# Changing a nanobody against a DUF4258 protein, step by step

The target is a DUF4258 domain-containing protein from Betaproteobacteria.

Target sequence: MGMPNQPLPFKLNDVNLLRLIREAAADTARVFITKHAKQRMRERKITPTQVHDCLRRGNVSEPAHATAKGDWQCSITWRNAGDEITVVTVLMRDENGDWVVVVTVF

Starting nanobody, numbered sequentially along the chain: QVQLVESGGGLVQAGGSLRLSCVVSGSVFSVNLTGWYRQAPGKQRELVAAILSSGTTHYVDSVKGRFTISKDNAKKTVYLQMNSLKPEDTADYFCNLEMLTRSGDEVWGQGTQVTVSS

The two are predicted to dock like this:
């Protein structure tokens, strides 16, 4: 109900970034898997379900950092049943809330 | 409804520069990603660079330091500045727009040819 009226903080540690990503990713309409990431998923035989699980249950594996434009980026890794996947994720905020963009996968 | 028109391609000697332009017309969802892709003869189309609606950029390794993606919101134009061009950069270059909608809509331009002679 409340709207985030503030830009993302200049200082956002791994724990807080992951929390924000998980909060936004709870609504799959807020998660955008790019065309490039979808191609990488086909190459690695990674499913959309695995990507969403990674966002919800994974841990930061490349530290949070701010981009020059005020977004935040990190890598999140999740291991399940002998499979390990890493998603490169950008969190961006606008007047409508937080968006999670999956830029690529490994 | 949404249309992309590329321009700026041409023939250039190795070491030279070109600037590609992608003019976007129509209504675009505020959260989007514009990318430049390229396709050389006999190869798959590959991402070169992308820019989020926020301005955050992404580059593939082969072009980092040589290519710069940027945008001018007032002109609804996305640019690809290509410096230090190599024969390996020879390809058709395509502008792509991805909109963050439930349907996952995307639009492609018709492409502009870049030929880099040795």
């Amino acid at each position: 109900m409340g709207m985030p009226n503030q830009p993302l903080p200049f200082k956002l540690n791994d724990v807080n970034l992951l929390r924000l990503i998980r909060e936004a990713a709870a609504d799959t309409a807020r998660v955008f898997i790019t065309k490039h990431a979808k191609q990488r998923m086909r190459e690695r035989k990674i499913t959309p379900t695995q990507v969403h699980d990674c966002l919800r249950r994974g841990n930061v594996s490349e530290p949070a950092h701010a981009t020059a434009k005020g977004d935040w980026q990190c890598s999140i890794t999740w291991r399940n049943a002998g499979d390990e996947i890493t998603v490169v994720t950008v969190l961006m905020r606008d007047e409508n809330g937080d968006w999670v963009v999956v830029v690529t996968v490994f | 409804q949404v249309q992309l028109v590329e321009s700026g391609g041409g023939l250039v000697q190795a070491g030279g520069s070109l600037r590609l332009s992608c003019v976007v017309s129509g209504s675009v969802f505020s959260v989007n990603l514009t990318g430049w892709y390229r396709q050389a003869p006999g190869k798959q189309r590959e991402l070169v660079a992308a820019i989020l609606s926020s301005g955050t950029t992404h580059y593939v390794d082969s072009v980092k330091g040589r290519f710069t993606i940027s945008k001018d919101n007032a002109k609804k134009t996305v640019y690809l500045q290509m410096n230090s061009l190599k024969p390996e950069d020879t390809a058709d270059y395509f502008c792509n727009l991805e909109m963050l909608t439930r349907s996952g809509d995307e639009v492609w331009g018709q492409g502009t040819q870049v030929t880099v002679s040795s």

All structures and binding outcomes here were computed, and none was measured.

## 1. L52S

L52S, in the nanobody's CDR2, scored far below the starting sequence. L52 had rested against target V90 and M92, and with serine the complex could not be modelled reliably. A small, polar side chain probably left this hydrophobic patch poorly covered.

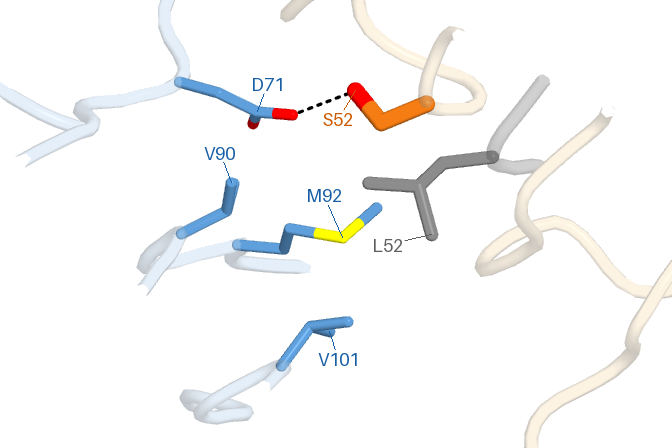
L52S near target D71, V90, M92 and V101, with the old side chain gray, the new one orange and target residues blue. Here and below, any dashes link polar atoms that lie close in one sampled model; the text counts only contacts that most of the models share.

## 2. S54Y and H58I

Together, the CDR2 changes S54Y and H58I badly underperformed the start in silico. Tyrosine traded the serine's hydrogen bond to target D71 for contact with M92, while isoleucine still met target V103. Binder F29 and V31 also lost target W99.

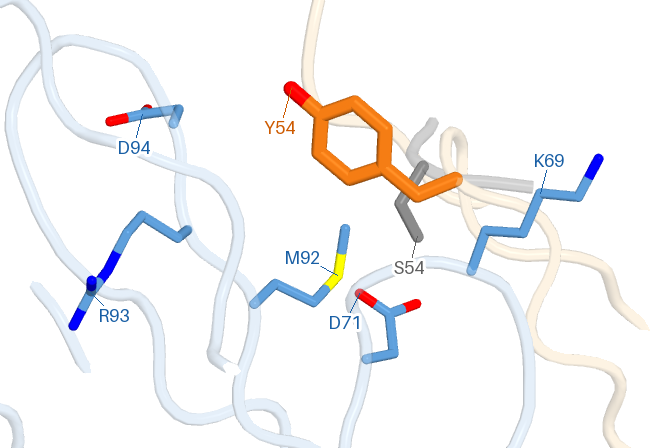
S54Y near target K69, D71, M92, R93 and D94.

## 3. V31K

V31K, in CDR1, ranked better and became the parent sequence, the design on which later changes were made. Valine had touched target M92 and W99. Lysine kept W99 and formed a salt bridge with target D94, the likely source of the gain.

Elsewhere, the backbone of binder G104 gained a hydrogen bond to target K35, while binder E106 and W108 lost that lysine and F29 lost target W99.

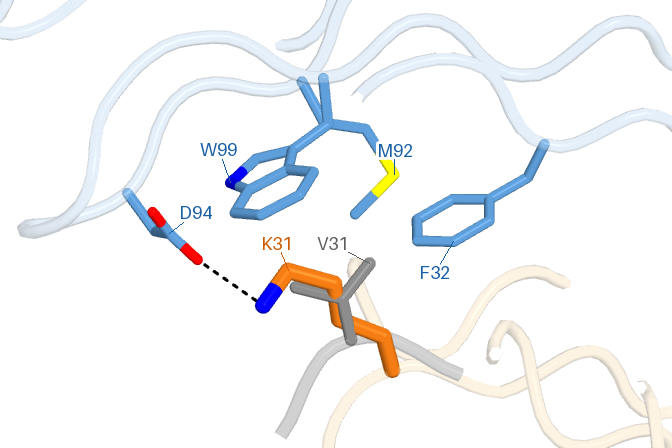
V31K near target F32, M92, D94 and W99.

## 4. K31S

K31S ranked far worse than the parent sequence. No dependable pose emerged, perhaps because serine had neither lysine's charge for target D94 nor its long carbon chain for W99.

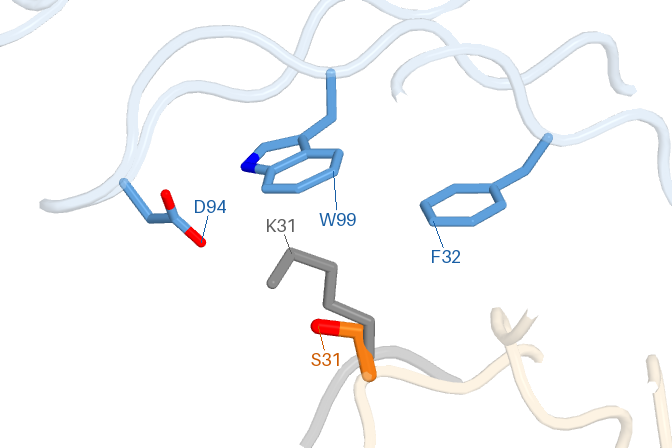
K31S, laid onto the parent's pose, near target F32, D94 and W99.

## 5. S54D and L100F

Pairing S54D with the CDR3 change L100F scored far below the parent sequence. The pose moved, and aspartate lay against target T67 without the bond to D71, a like charge that may have repelled it. Phenylalanine kept target F32 and added M92 and V101, but binder K31 lost target D94 and W99.

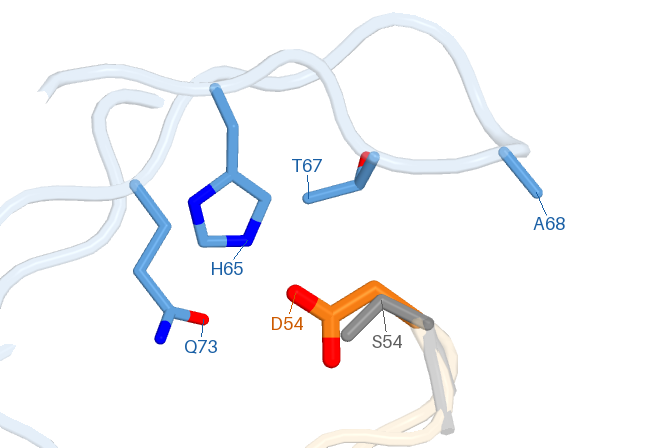
S54D near target H65, T67, A68 and Q73, with the old binder laid onto the new pose.

## 6. L52T and S54D

L52T with S54D also underperformed heavily in silico. Threonine met target M92 instead of V90, and aspartate only grazed M92 and R93. Binder S54 and T56 had both bonded to target D71; those bonds vanished, as did T56's hold on target T67.

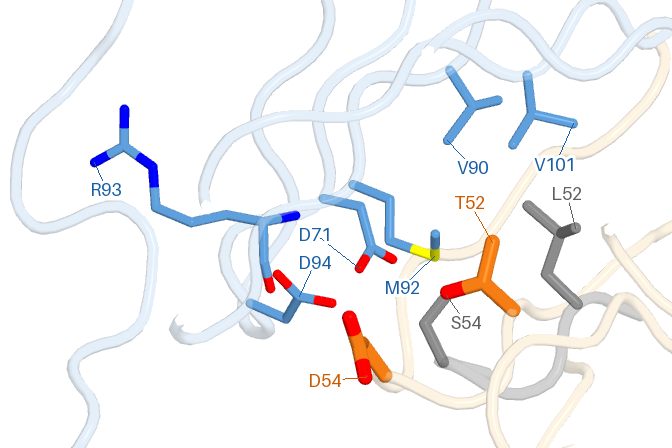
L52T and S54D near target D71, V90, M92, R93, D94 and V101.

## 7. K31I

K31I ranked worse than the parent sequence. Isoleucine touched target M92, D94 and W99 but could not form the salt bridge. This suggested that a polar partner suited D94 better than hydrocarbon did.

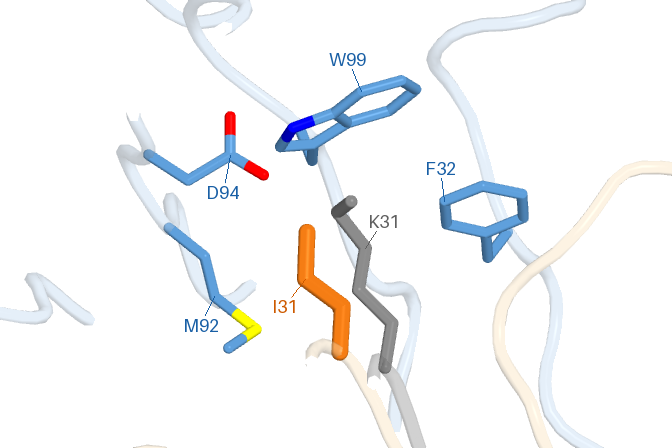
K31I near target F32, M92, D94 and W99.

## 8. T56N and R102Y

T56N in CDR2 and R102Y in CDR3 together scored far below the parent sequence. Threonine had hydrogen-bonded to target T67 and D71, whereas arginine had only brushed target A29. The variant's placement was too uncertain to show which change mattered.

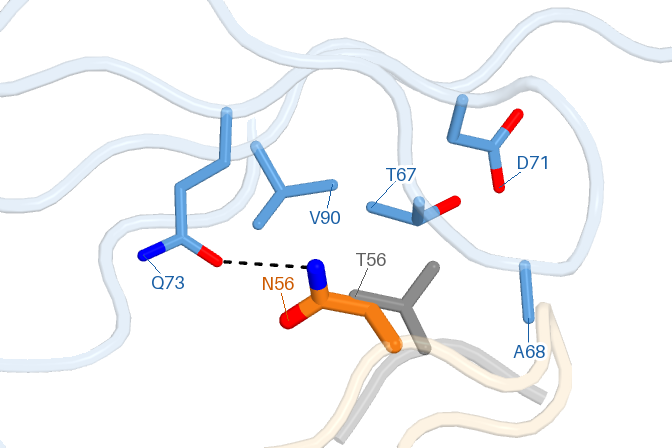
T56N near target T67, A68, D71, Q73 and V90.

## 9. S54Y

On its own, S54Y ranked far worse than the parent sequence. Tyrosine again exchanged the bond to target D71 for contact with M92. The pose shifted and binder T56 lost its bond to target T67, suggesting that the ring was too bulky.

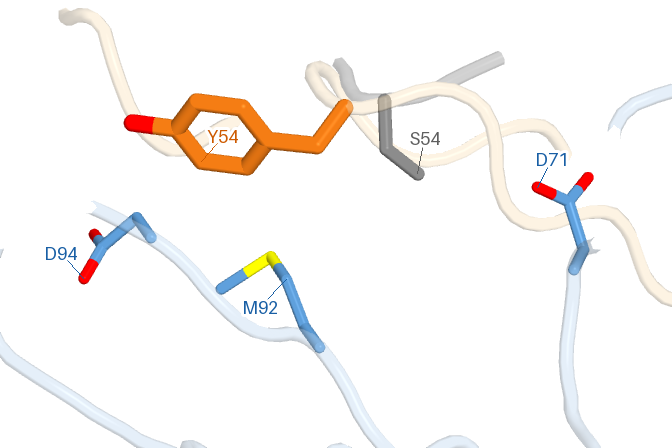
S54Y near target D71, M92 and D94.

## 10. K31V and L33N

The CDR1 pair K31V and L33N underperformed by a wide margin in silico. It removed the charge facing target D94 and put a polar amide where leucine had met target T34. No trustworthy pose remained to separate these effects.

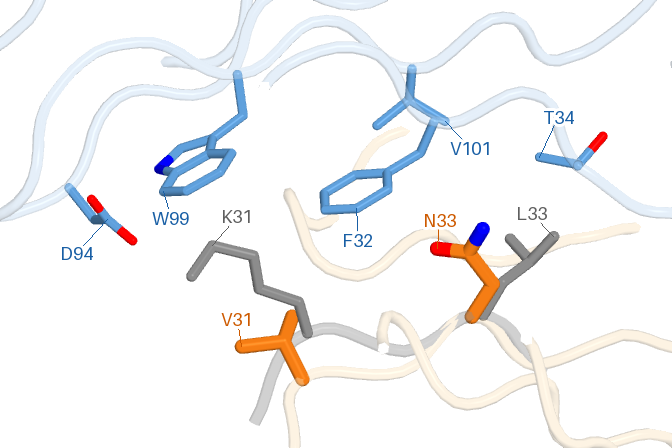
K31V and L33N, laid onto the parent's pose, near target F32, T34, D94, W99 and V101.

## 11. K31W and L100I

K31W with L100I scored far below the parent sequence. Tryptophan replaced the salt-bridging partner of target D94, and isoleucine reshaped the side chain beside target F32. Crowding by the large ring was possible, but the pose was unreliable.

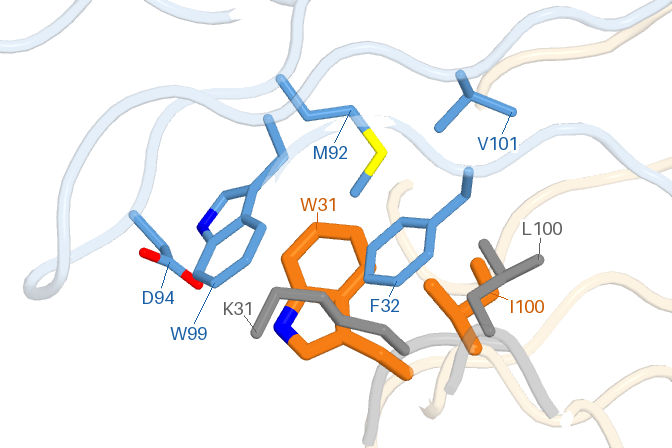
K31W and L100I, laid onto the parent's pose, near target F32, M92, D94, W99 and V101.

## 12. G55Y

G55Y, in CDR2, ranked far worse. Glycine had scarcely reached target K69, and tyrosine lay against it. That added contact did not explain the drop, though the loop may have needed glycine's backbone freedom.

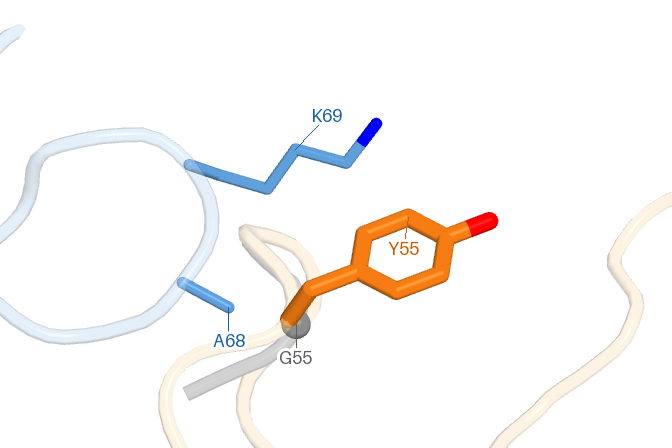
G55Y near target A68 and K69.

## 13. S54I and L100I

S54I with L100I scored about level with the parent sequence, which was kept. I54 touched target D71 and M92 without a hydrogen bond, and I100 added target W99 to F32. Binder K31 lost its salt bridge, while binder R102 gained one with target D27, so gains and losses may have cancelled.

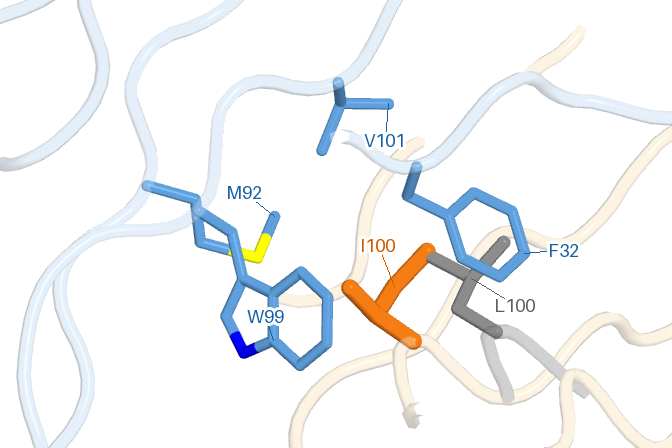
L100I near target F32, M92, W99 and V101.

## 14. T56V

T56V underperformed the parent sequence in silico. Valine, similar in shape to threonine, touched target T67, D71 and V90 but had no hydroxyl to bond with the first two. Those hydrogen bonds therefore appeared to matter.

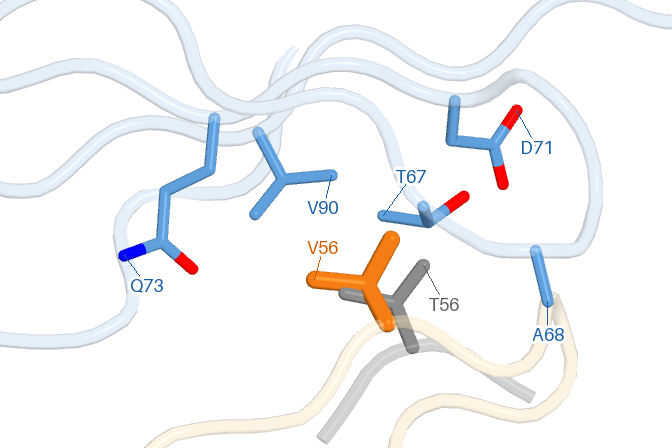
T56V near target T67, A68, D71, Q73 and V90.

## 15. V28I

V28I, in CDR1, outperformed the parent sequence in silico and was carried forward. Neither side chain made a lasting contact with the target, so the contacts left this gain unexplained.

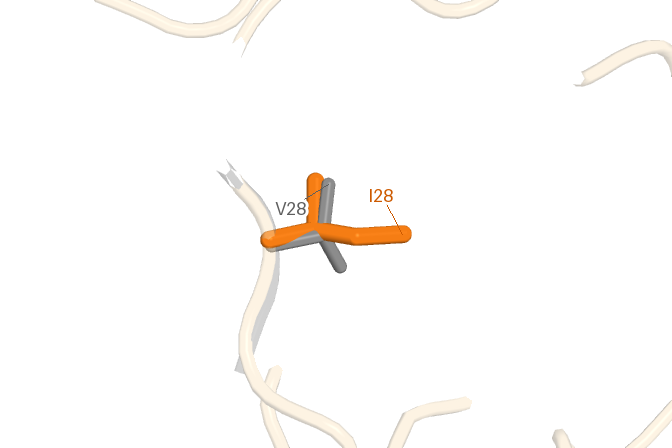
V28I, with no target residue close enough to be drawn.

## 16. L52I and R102Y

L52I with R102Y ranked far worse than the new parent sequence. Isoleucine kept target V90 but exchanged M92 for V101, and tyrosine settled against target A29. Branching nearer the backbone may have spoiled the fit at 52, although neither change was tried alone.

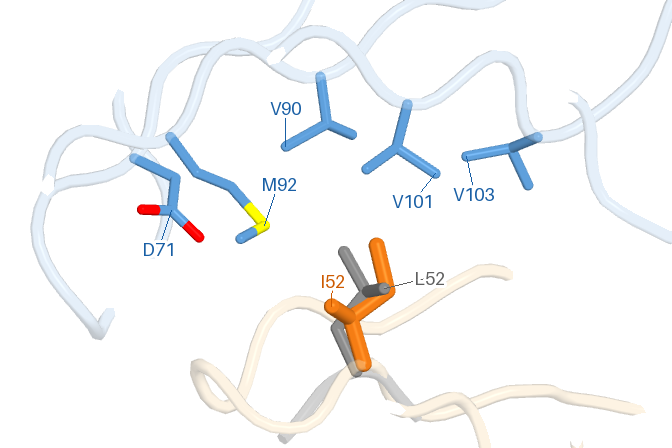
L52I near target D71, V90, M92, V101 and V103.

## 17. E98Q

E98Q, in CDR3, scored far below the parent sequence. Glutamine kept the hydrogen bond to the backbone of target K35 but lost the close packing with T34 and K35. Glutamate's negative charge probably suited the surroundings of that lysine, and a new salt bridge to it from binder E106 did not compensate.

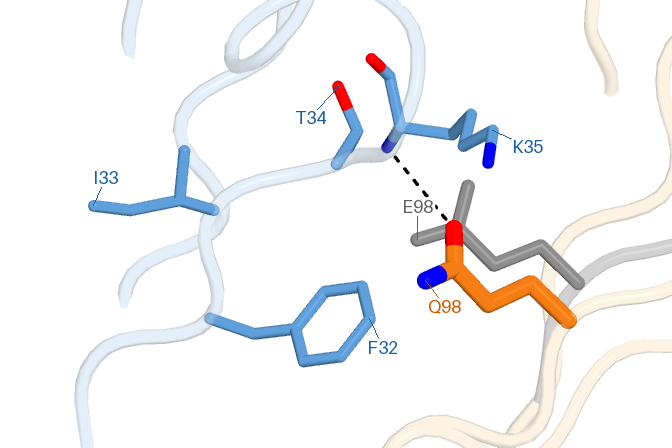
E98Q near target F32, I33, T34 and K35.

## 18. K31S and L33I

K31S with L33I ranked better, and both changes were kept. Serine replaced the salt bridge with hydrogen bonds to target D94, N96 and W99, while position 33 moved from target T34 to F32. Binder F29 gained target N96 and W99, and binder S30 bonded to target E95.

K31S alone had scored far below its parent in step 4. Serine's value thus seemed to depend on its neighbours, with I33, the inherited I28 or both helping to seat CDR1.

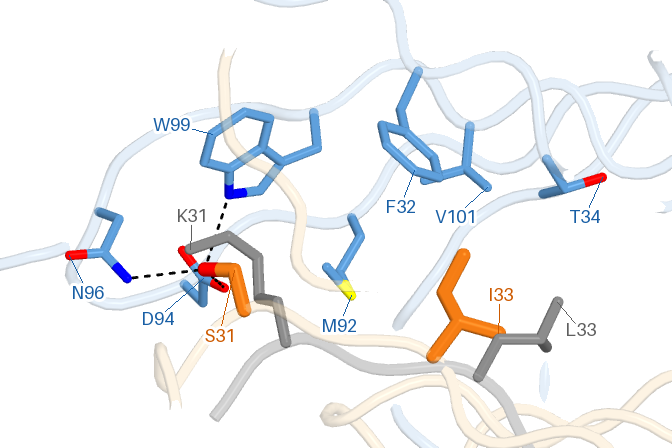
K31S and L33I near target F32, T34, M92, D94, N96, W99 and V101.

## The resulting design

The best design overall came from step 18 and differed from the start by V28I, V31S and L33I, all in CDR1. It ranked far better than the start, with a confidently predicted interface.

Final sequence: QVQLVESGGGLVQAGGSLRLSCVVSGSIFSSNITGWYRQAPGKQRELVAAILSSGTTHYVDSVKGRFTISKDNAKKTVYLQMNSLKPEDTADYFCNLEMLTRSGDEVWGQGTQVTVSS

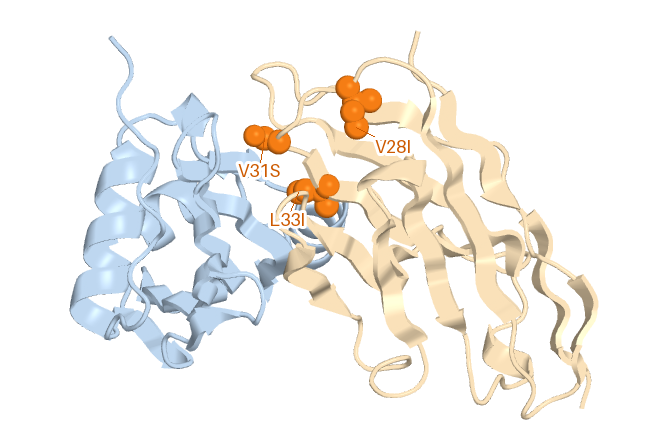
The final complex, with the target pale blue, the binder pale orange and the changed side chains as orange spheres.

## What the predictions favored

On the target's strands, the predictions favored hydrophobic cover: binder L52 over V90, M92 and V101, with binder I33 and L100 against F32. Beside these, the hydroxyls of binder S54 and T56 suited target D71, and T56 also bonded to target T67. Isoleucine at 54 was tolerated in its one pairing, with L100I.

The target's D94 to N96 loop suited polar partners in CDR1: lysine at 31, or serine when I28 and I33 were present. Binder F29 added aromatic contact with target W99. Around target K35, the predictions favored an acid at binder position 98, joined in the final model by E106 and W108.

They disfavored serine at 52, tyrosine at 54 or 55, and loss of the hydroxyl at 56 or the charge at 98. Aspartate at 54 also fared poorly, though it was only tried in pairs.